The target was a polyketide cyclase from Comamonadaceae.

Target sequence: MYLLASTSVVIELPRVRVFDYVTNLTNFAQWFPAVVEVTSRDNVAPATVGKQYDEIFLMPLRGRRSVGIRVIEVDPPWRIVTEGALALLRPRMEIQFQDAGLNTCKVQWRMLSRNSAPMARWTVLPLARQLMQKRADAAMRRLKKILESGQASGSRALLM

Starting minibinder sequence: PNLSPEERRAARRREKAAITEMVLNLVVAQFISQRPDPEDVEDYARRLREGEVDDLEELRRKVRGARRFPPDSIRTITEALAVLAAFLASP

Computed backbone of the complex, before any changes:
Amino acid sequence: MYLLASTSVVIELPRVRVFDYVTNLTNFAQWFPAVVEVTSRDNVAPATVGKQYDEIFLMPLRGRRSVGIRVIEVDPPWRIVTEGALALLRPRMEIQFQDAGLNTCKVQWRMLSRNSAPMARWTVLPLARQLMQKRADAAMRRLKKILESGQASGSRALLM
Amino acid sequence: PNLSPEERRAARRREKAAITEMVLNLVVAQFISQRPDPEDVEDYARRLREGEVDDLEELRRKVRGARRFPPDSIRTITEALAVLAAFLASP
Repeated sequence: MYLLASTSVVIELPRVRVFDYVTNLTNFAQWFPAVVEVTSRDNVAPATVGKQYDEIFLMPLRGRRSVGIRVIEVDPPWRIVTEGALALLRPRMEIQFQDAGLNTCKVQWRMLSRNSAPMARWTVLPLARQLMQKRADAAMRRLKKILESGQASGSRALLM
Repeated sequence: PNLSPEERRAARRREKAAITEMVLNLVVAQFISQRPDPEDVEDYARRLREGEVDDLEELRRKVRGARRFPPDSIRTITEALAVLAAFLASP
């Protein structure tokens, strides 16, 4: 597999609360750049192996694209892995959650491509890495802001 | 391995088209993140969809002159476009 992005952030919120928000992928568009929306495709609960979503994101030359996402692995409240059905990139997203002190969580986020074909390796994947690393870094900053600002906006009632 | 010569040529054409489209989308996405003129972006996208090879060289030149891209980003983009151009020219 080809690593597209690797980033981390420290969030002042208990790991279980961070896990619950992040692993409900209907929240993904709130914190990840260029994602329009993610909707549930089935009646499976969040953070459950086999759960499927539809992700809509923007491709400048084609407009909005829909991509299926499947939850592949879950170790609550420590880890989730998803895989997307986007041709050429074949993305795999891996997220780990660790305690970083009292009421503090470290989120480790990785995106990989399951495609290692030679032409993709020398054209598509380097460009995707460049773009995805920038988006992932911004995503971590947004995620931290959203979860920590819930103390100021009243979202705290939903987390209790 | 059991593809006819015609089937292999068609598969190669589809591969070239798919890689070209993804490369161009990724490059244009980077232009958008640098807040380029939207009309300029749409014109490049249109010309590239119409299969004008000279547009790849113009795009490479524009990327080289973009001072807002990090130096490593410029190198990665121009190298990917050069590899794509060679791939498209191959039989």

Nothing here was measured in a laboratory: every structure and every effect on binding is a computed prediction.

## Step 1: Asn25His and Ala80Ile

Asn25His in the binder's first helix and Ala80Ile in its fourth were together expected to reduce affinity greatly. Asn25 had rested against the target's Met59, Pro60 and Leu61 and formed a hydrogen bond to the backbone of Leu61, while Ala80 had fitted against target Thr123 and Leu127. The variant could not be placed reliably, so its contacts were unknown. Either larger side chain may have crowded its site, and neither edit was kept.

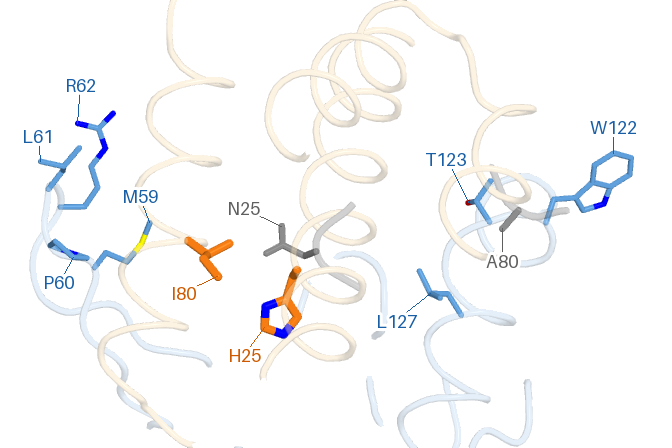
Asn25His and Ala80Ile near target Met59 to Arg62, Thr123 and Leu127, with old side chains gray, new ones orange and target residues blue. The close-ups each come from a single predicted structure, whose polar contacts are dashed; only those that persist from model to model count as bonds in the text.

## Step 2: Ser73Asn and Ala80Glu

With Ser73Asn and Ala80Glu, both in helix 4, computed binding went down sharply. The backbone of Ser73 had made a hydrogen bond to target Gln130, but the new complex was too uncertain to show whether it survived. Glutamate at binder position 80 would bring bulk and charge against target Leu127, a plausible cost that this pair did not isolate. The starting sequence remained the best design so far.

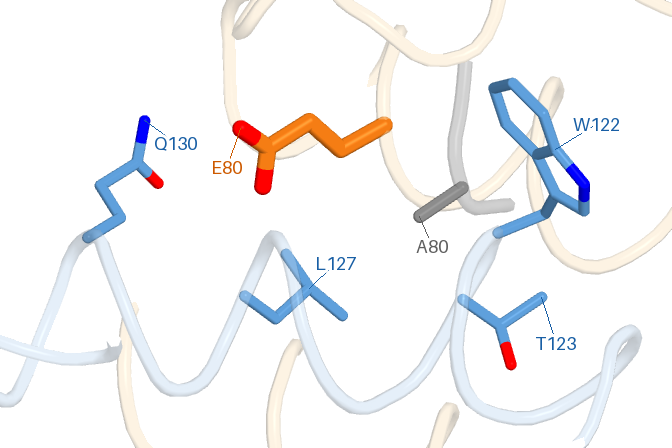
Ala80Glu laid onto the earlier design's pose, beside target Trp122, Thr123, Leu127 and Gln130.

## Step 3: Val28Ser and Ile32Met

The helix 1 edits Val28Ser and Ile32Met came out far behind in the prediction and were discarded. Both original side chains, a helical turn apart, had leaned on the ring of target Pro60. No dependable arrangement emerged for the variant. A small polar serine and a flexible methionine may have covered that nonpolar ring less well than the branched residues they replaced.

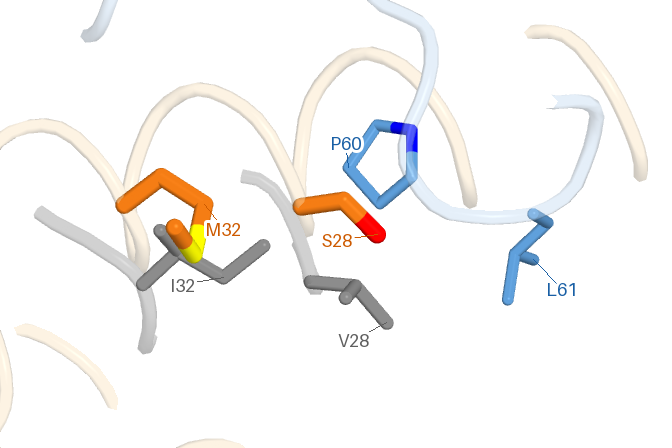
Val28Ser and Ile32Met laid onto the earlier design's pose, next to target Pro60 and Leu61.

## Step 4: Asn25Ile and Leu26Met

For Asn25Ile with Leu26Met, the predicted effect was strongly negative. Binder Leu26 had nestled among Val124, Leu127 and Ala128 on a target helix, while its neighbor Asn25 held the loop around target Leu61. The new contacts could not be determined, but an isoleucine side chain cannot replace asparagine's hydrogen bond, and methionine may have matched the helix less closely. Both edits were dropped.

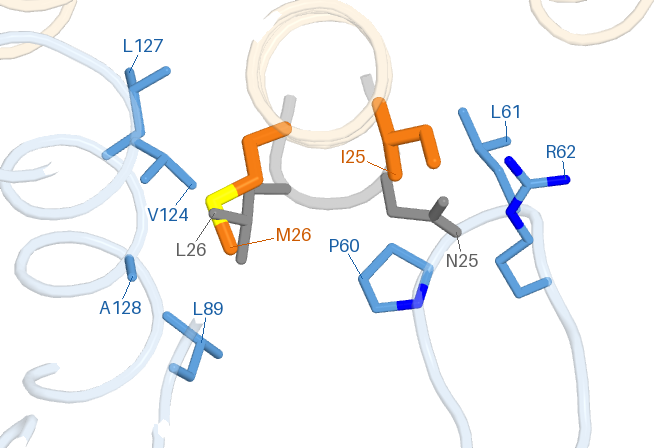
Asn25Ile and Leu26Met with target Pro60, Leu61, Val124, Leu127 and Ala128.

## Step 5: Met22Arg and Asp72Asn

Met22Arg in helix 1, combined with Asp72Asn in helix 4, was predicted to be highly deleterious and was not retained. Met22 had lain among the target's Met59, Leu88 and Val124, whereas Asp72 had only grazed target Gln130. A charge entering that hydrophobic cluster seemed the likelier problem, although there was no trustworthy model of the new complex to support this reading.

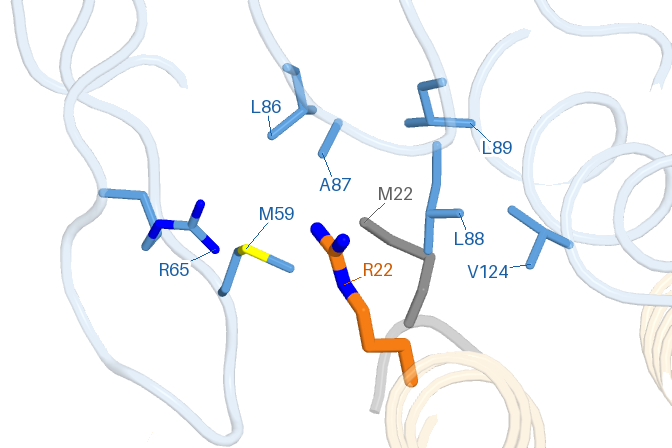
Met22Arg laid onto the earlier design's pose, among target residues including Met59, Arg65, Leu88 and Val124.

## Step 6: Asp72Gln and Ser73Leu

Asp72Gln and Ser73Leu left computed binding about the same. Binder Gln72 stayed at the fringe of target Gln130, as the aspartate had. Leu73 lay against Gln130 in place of the earlier backbone hydrogen bond, and binder Ile19 picked up contact with target Leu88. The added packing may have offset the lost bond. With no clear gain, the starting design stayed in place.

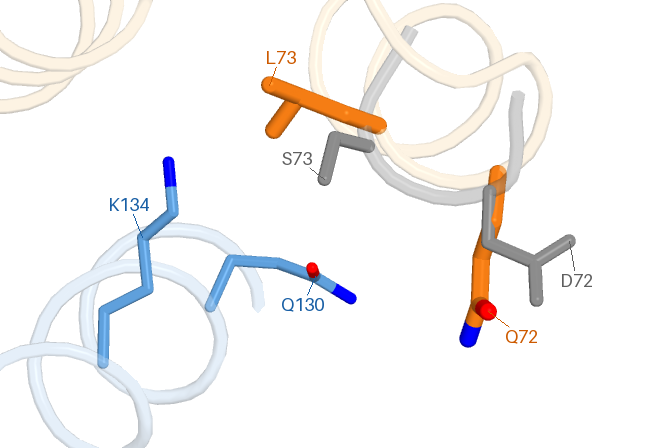
Asp72Gln and Ser73Leu near target Gln130 and Lys134.

## Step 7: Ala45Gly and Glu79Leu

Ala45Gly in helix 2 and Glu79Leu in helix 4 were predicted to be neutral as a pair. Binder position 45 only brushed target Leu61 with either residue, and position 79 had no lasting contact before or after. Binder Ile19 again reached target Leu88, without evident benefit. Both edited sites were probably too peripheral to matter much, and the edits were not carried forward.

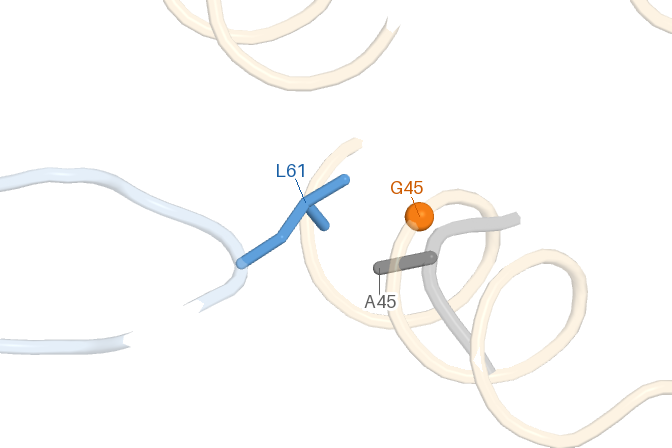
Ala45Gly beside target Leu61.

## Step 8: Val23Met and Leu24Trp

Computed binding went down with Val23Met and Leu24Trp, so this helix 1 pair was set aside. Val23 had sat against the target's Thr123, Val124 and Leu127, and Leu24 had made only glancing contact with target Leu61. Both replacements were larger and may have kept the helix from settling onto the target, but the variant's position was too doubtful to tell.

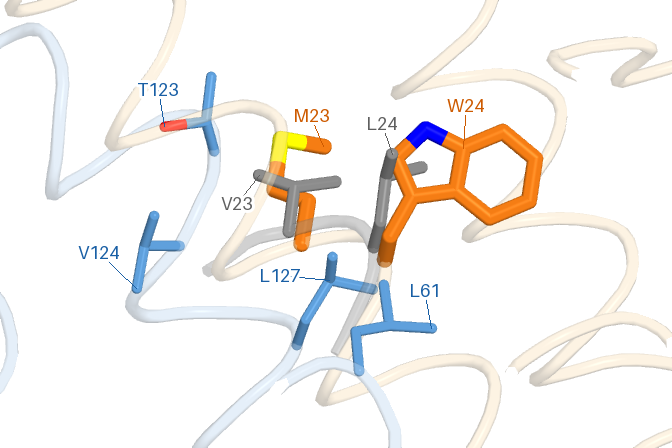
Val23Met and Leu24Trp with target Leu61, Thr123, Val124 and Leu127.

## Step 9: Val23Asn and Ala29Phe

A variant carrying Val23Asn and Ala29Phe fell far behind the best design so far in the prediction and was abandoned. Ala29 had occupied the space between target Pro60 and Leu131, where a phenyl ring might not fit. Asparagine at binder position 23 would put a polar amide on the largely nonpolar patch that valine had covered. Either change could explain why no convincing bound structure was found.

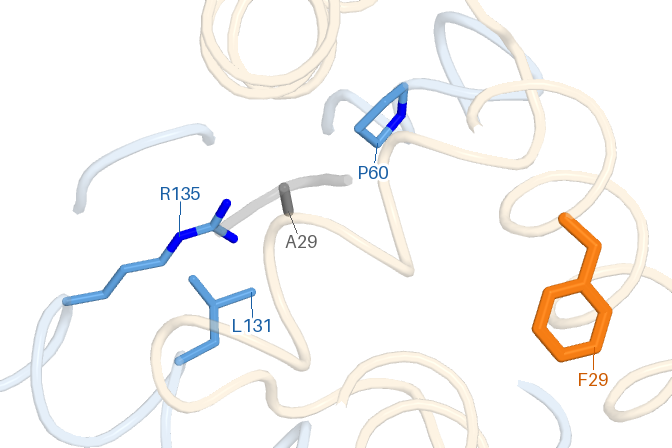
Ala29Phe laid onto the earlier design's pose, near target Pro60, Leu131 and Arg135.

## Step 10: Glu21Ser and Leu84Met

Glu21Ser in helix 1 and Leu84Met in helix 4 were expected to reduce affinity. Glu21 had lain along target Arg62 and formed a salt bridge with it, while Leu84 had scarcely reached target Thr123. Serine is short and uncharged, so loss of the salt bridge was a reasonable explanation, though the variant's contacts remained unresolved. The starting design was still the best design so far.

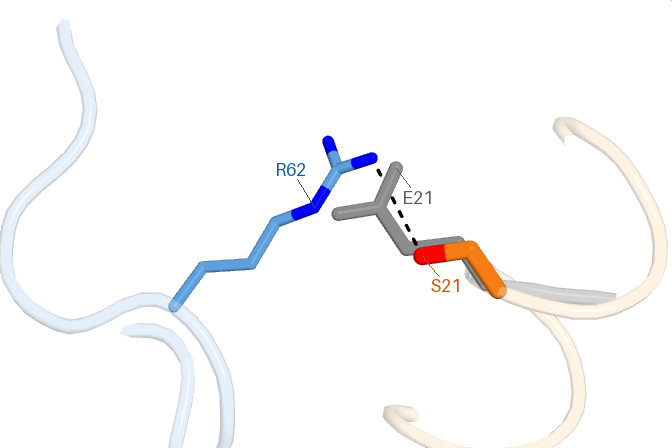
Glu21Ser beside target Arg62.

## Step 11: Asn25Glu and Gln30Leu

Asn25Glu and Gln30Leu, both in helix 1, were expected to enhance affinity. Glu25 gave up contact with target Pro60 but stayed against Met59 and Leu61, and it formed hydrogen bonds to the target backbone at both Leu61 and Arg62. A carboxylate is well suited to accepting bonds from a loop's backbone NH groups, which may distinguish it from the histidine and isoleucine tried earlier.

Binder Leu30 kept the contact with target Leu131, now offering it a nonpolar partner, and also met target Gln130. Elsewhere, binder Thr76 gained contact with target Leu127, and binder Glu21 lost its packing against Arg62. The contributions of the edits could not be separated, and both entered the best design so far.

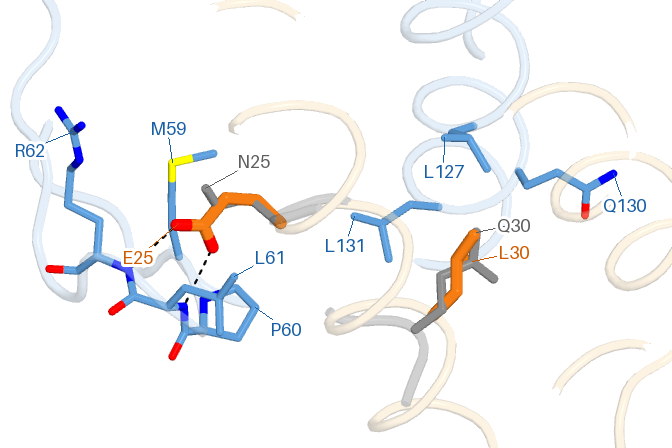
Asn25Glu and Gln30Leu with target Met59 to Arg62, Leu127, Gln130 and Leu131.

## Step 12: Ile19Leu and Phe31Leu

Adding Ile19Leu and Phe31Leu to helix 1 had a positive predicted effect, and both were kept. Ile19 had by then touched target Leu88 and Met119, whereas Leu19 touched only Met119. Binder position 31 made no consistent contact with either side chain. The backbone of binder Asp72 gained a hydrogen bond to target Gln130, while binder Val23 lost contact with target Thr123. These mixed changes did not readily explain the gain.

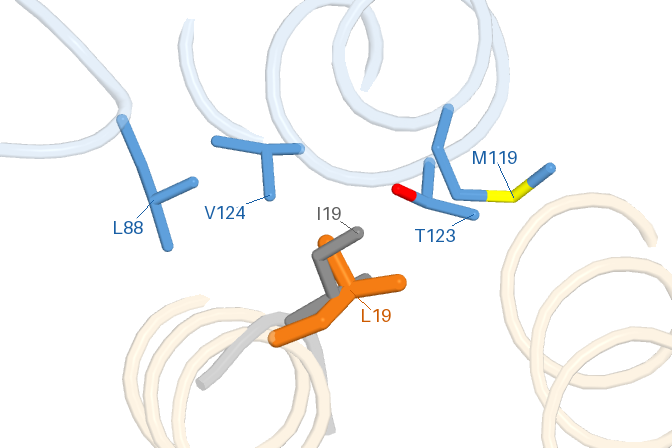
Ile19Leu near target Leu88, Met119, Thr123 and Val124.

## Step 13: Glu15Tyr and Ser73Thr

With Glu15Tyr in helix 1 and Ser73Thr in helix 4, computed binding went up. Glu15 had had no stable partner on the target, but Tyr15 lay against its Leu88 and Met119, extending the interface with a ring suited to those hydrophobic side chains. Thr73 formed a hydrogen bond to target Gln130, as the serine had. The tyrosine made the more visible difference, but the threonine may also have contributed. This variant became the best design so far.

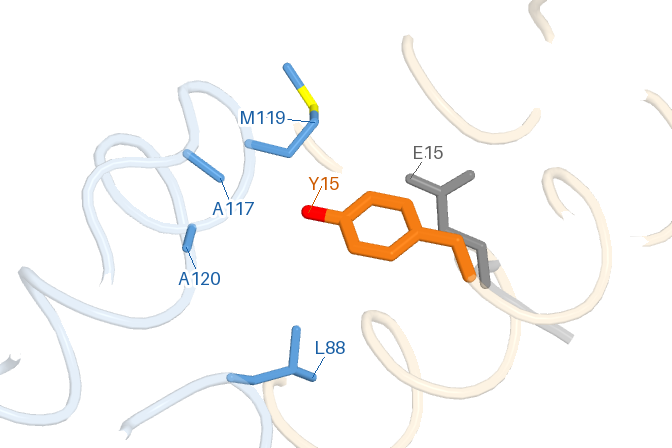
Glu15Tyr with target Leu88, Ala117, Met119 and Ala120.

## Step 14: Thr76Leu and Glu79Gln

The helix 4 pair Thr76Leu and Glu79Gln came out behind in the prediction and was not adopted. Thr76 had fitted against target Pro126, Leu127 and Gln130 while forming a hydrogen bond to Gln130. Leu76 lost that bond and the Leu127 contact, and the backbone bond from binder Asp72 to Gln130 also disappeared. Binder position 79 remained uninvolved. New contacts from binder Leu19 to target Leu88 and from binder Leu30 to target Leu127 apparently did not compensate.

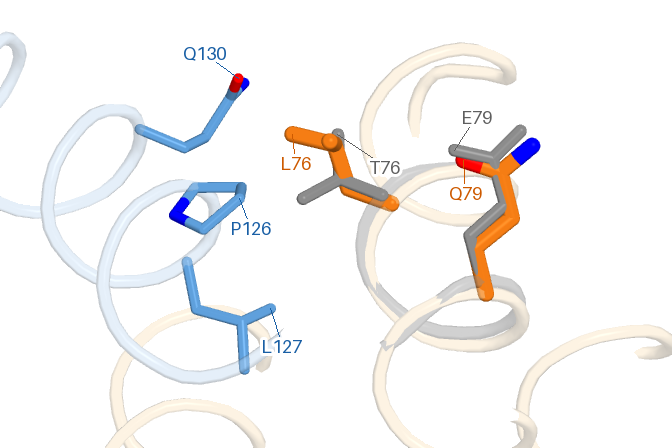
Thr76Leu and Glu79Gln near target Pro126, Leu127 and Gln130.

## Step 15: Asp72Asn and Thr76Leu

Pairing Asp72Asn with Thr76Leu was predicted to be deleterious, leaving the best design so far unchanged. This time Leu76 preserved the packing against target Pro126, Leu127 and Gln130, but it had no hydroxyl to bond with Gln130. Asn72 lost its hold on the same residue. Binder Val83 also parted from target Met119, while binder Leu30 reached Leu127. The missing hydrogen bonds, shared with the previous step, seemed the likeliest cost.

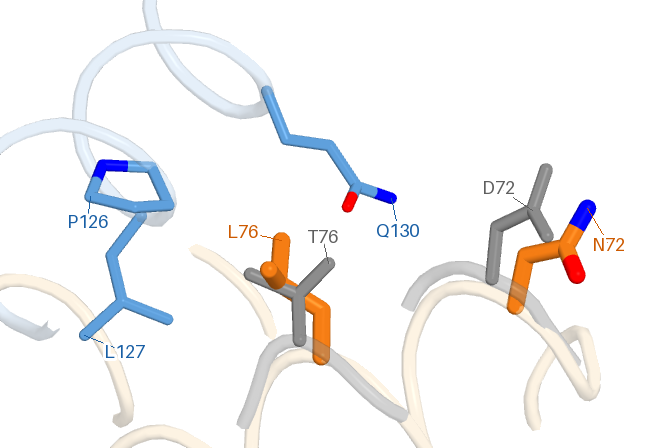
Asp72Asn and Thr76Leu beside target Pro126, Leu127 and Gln130.

## Step 16: Pro71Arg and Thr73Ser

For Pro71Arg together with the reversion Thr73Ser, the predicted effect was negative, and neither was kept. Binder position 71 had no regular contact before or after, Ser73 retained the hydrogen bond to target Gln130, and binder Leu30 gained contact with target Leu127. The contacts therefore did not explain the decline. Proline often favors the start of a helix, so its removal may have unsettled helix 4, or threonine's methyl group may have mattered.

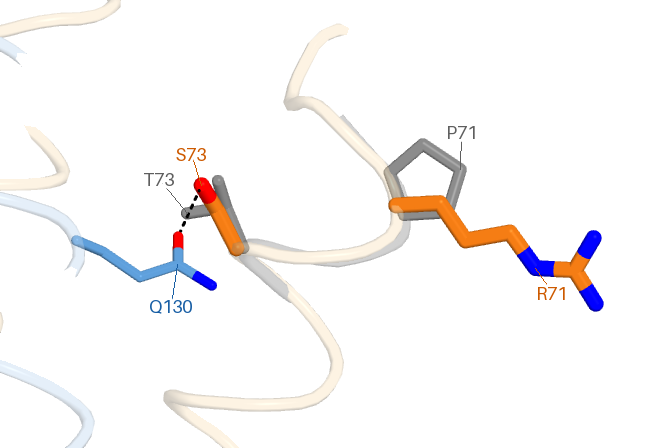
Pro71Arg and Thr73Ser near target Gln130.

## Step 17: Gln34Ile and Thr76Leu

Gln34Ile in helix 1, made alongside Thr76Leu, lowered computed binding and was discarded with it. Gln34 had rested against target Lys134, which the shorter isoleucine hardly reached. Leu76 kept the threonine's packing partners, but target Gln130 again lost its hydrogen bonds to binder positions 72 and 76. Thr76Leu was never tested alone, yet the same result with different companion edits suggested that the hydroxyl was worth more than extra hydrophobic bulk.

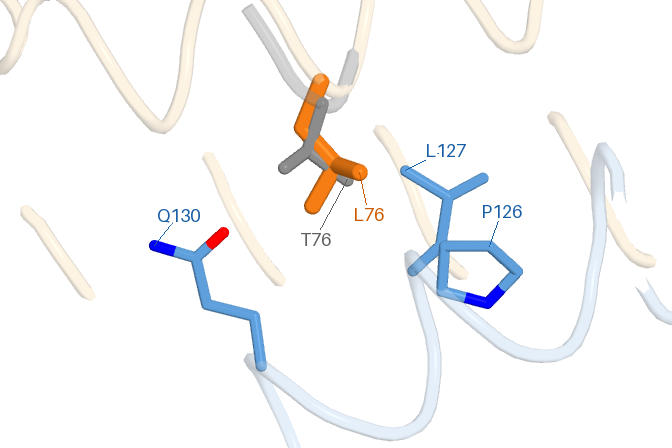
Thr76Leu with target Pro126, Leu127 and Gln130.

## Step 18: Ala18Leu and Leu30Glu

Ala18Leu and Leu30Glu, both in helix 1, were expected to reduce affinity and were not retained. Leu18 only skimmed target Leu88, as the alanine had. Glu30 stayed against target Gln130 and formed a salt bridge with target Lys134, but lost contact with Leu131, and the backbone bond from binder Asp72 to Gln130 vanished.

Elsewhere, binder Ser33 gained a hydrogen bond to Lys134, and binder Leu19 and Val23 met target Leu88 and Thr123, respectively. Covering Leu131 with a nonpolar side chain may have counted for more than these additions, since a glutamate pays a price for shedding water at an interface.

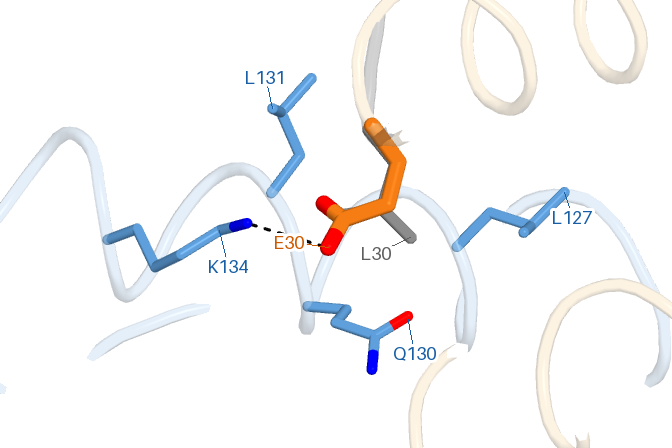
Leu30Glu near target Leu127, Gln130, Leu131 and Lys134.

## The resulting design

The best design overall came from step 13. It carried Glu15Tyr, Ile19Leu, Asn25Glu, Gln30Leu, Phe31Leu and Ser73Thr, and it came out far ahead of the start in the prediction, with a confidently modelled interface.

Final sequence: PNLSPEERRAARRRYKAALTEMVLELVVALLISQRPDPEDVEDYARRLREGEVDDLEELRRKVRGARRFPPDTIRTITEALAVLAAFLASP

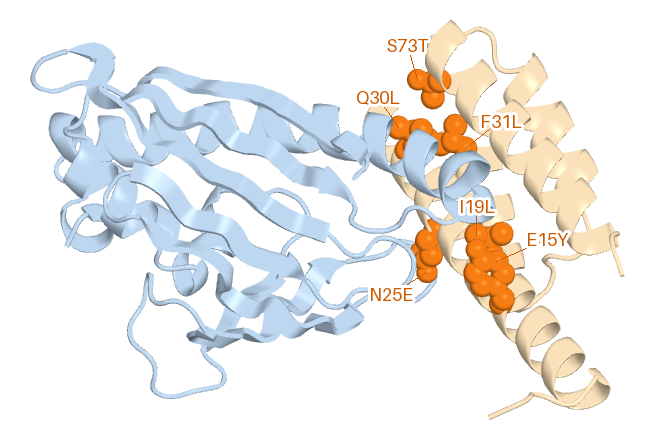
The whole final complex, with the target pale blue, the binder pale orange and the side chains that differ from the start as orange spheres.

The predictions favored a binder whose first helix presented a hydrophobic face to the target. Binder Tyr15 covered target Leu88 and Met119, with Leu19 also against Met119. Binder Met22 sat among target Met59, Leu88 and Val124, and binder Leu26, Val27 and Leu30 followed the target helix from Val124 to Leu131. Binder Val28 and Leu48 met the target loop at Leu61, while Val83 and Phe87 from helix 4 added cover for target Met119. Alanine appeared to suit the close approaches at binder positions 29 and 80.

Around that face, the predictions favored polar groups with specific partners. Binder Glu25 and Arg49 bonded to the backbone of the target loop from Pro60 to Arg62, and binder Glu21 paired with the charge of Arg62. Binder Thr73, Thr76 and the backbone of Asp72 held target Gln130.

Because every edit came in a pair, the cautions for single binder positions remain inferences. The predictions argued against charge at 22, 30 or 80, extra bulk at 23, 29 or 80, and polar replacements for the valines at 23 and 28. They also argued against side chains that would give up the salt bridge at 21 or the hydrogen bonds at 25 and 76.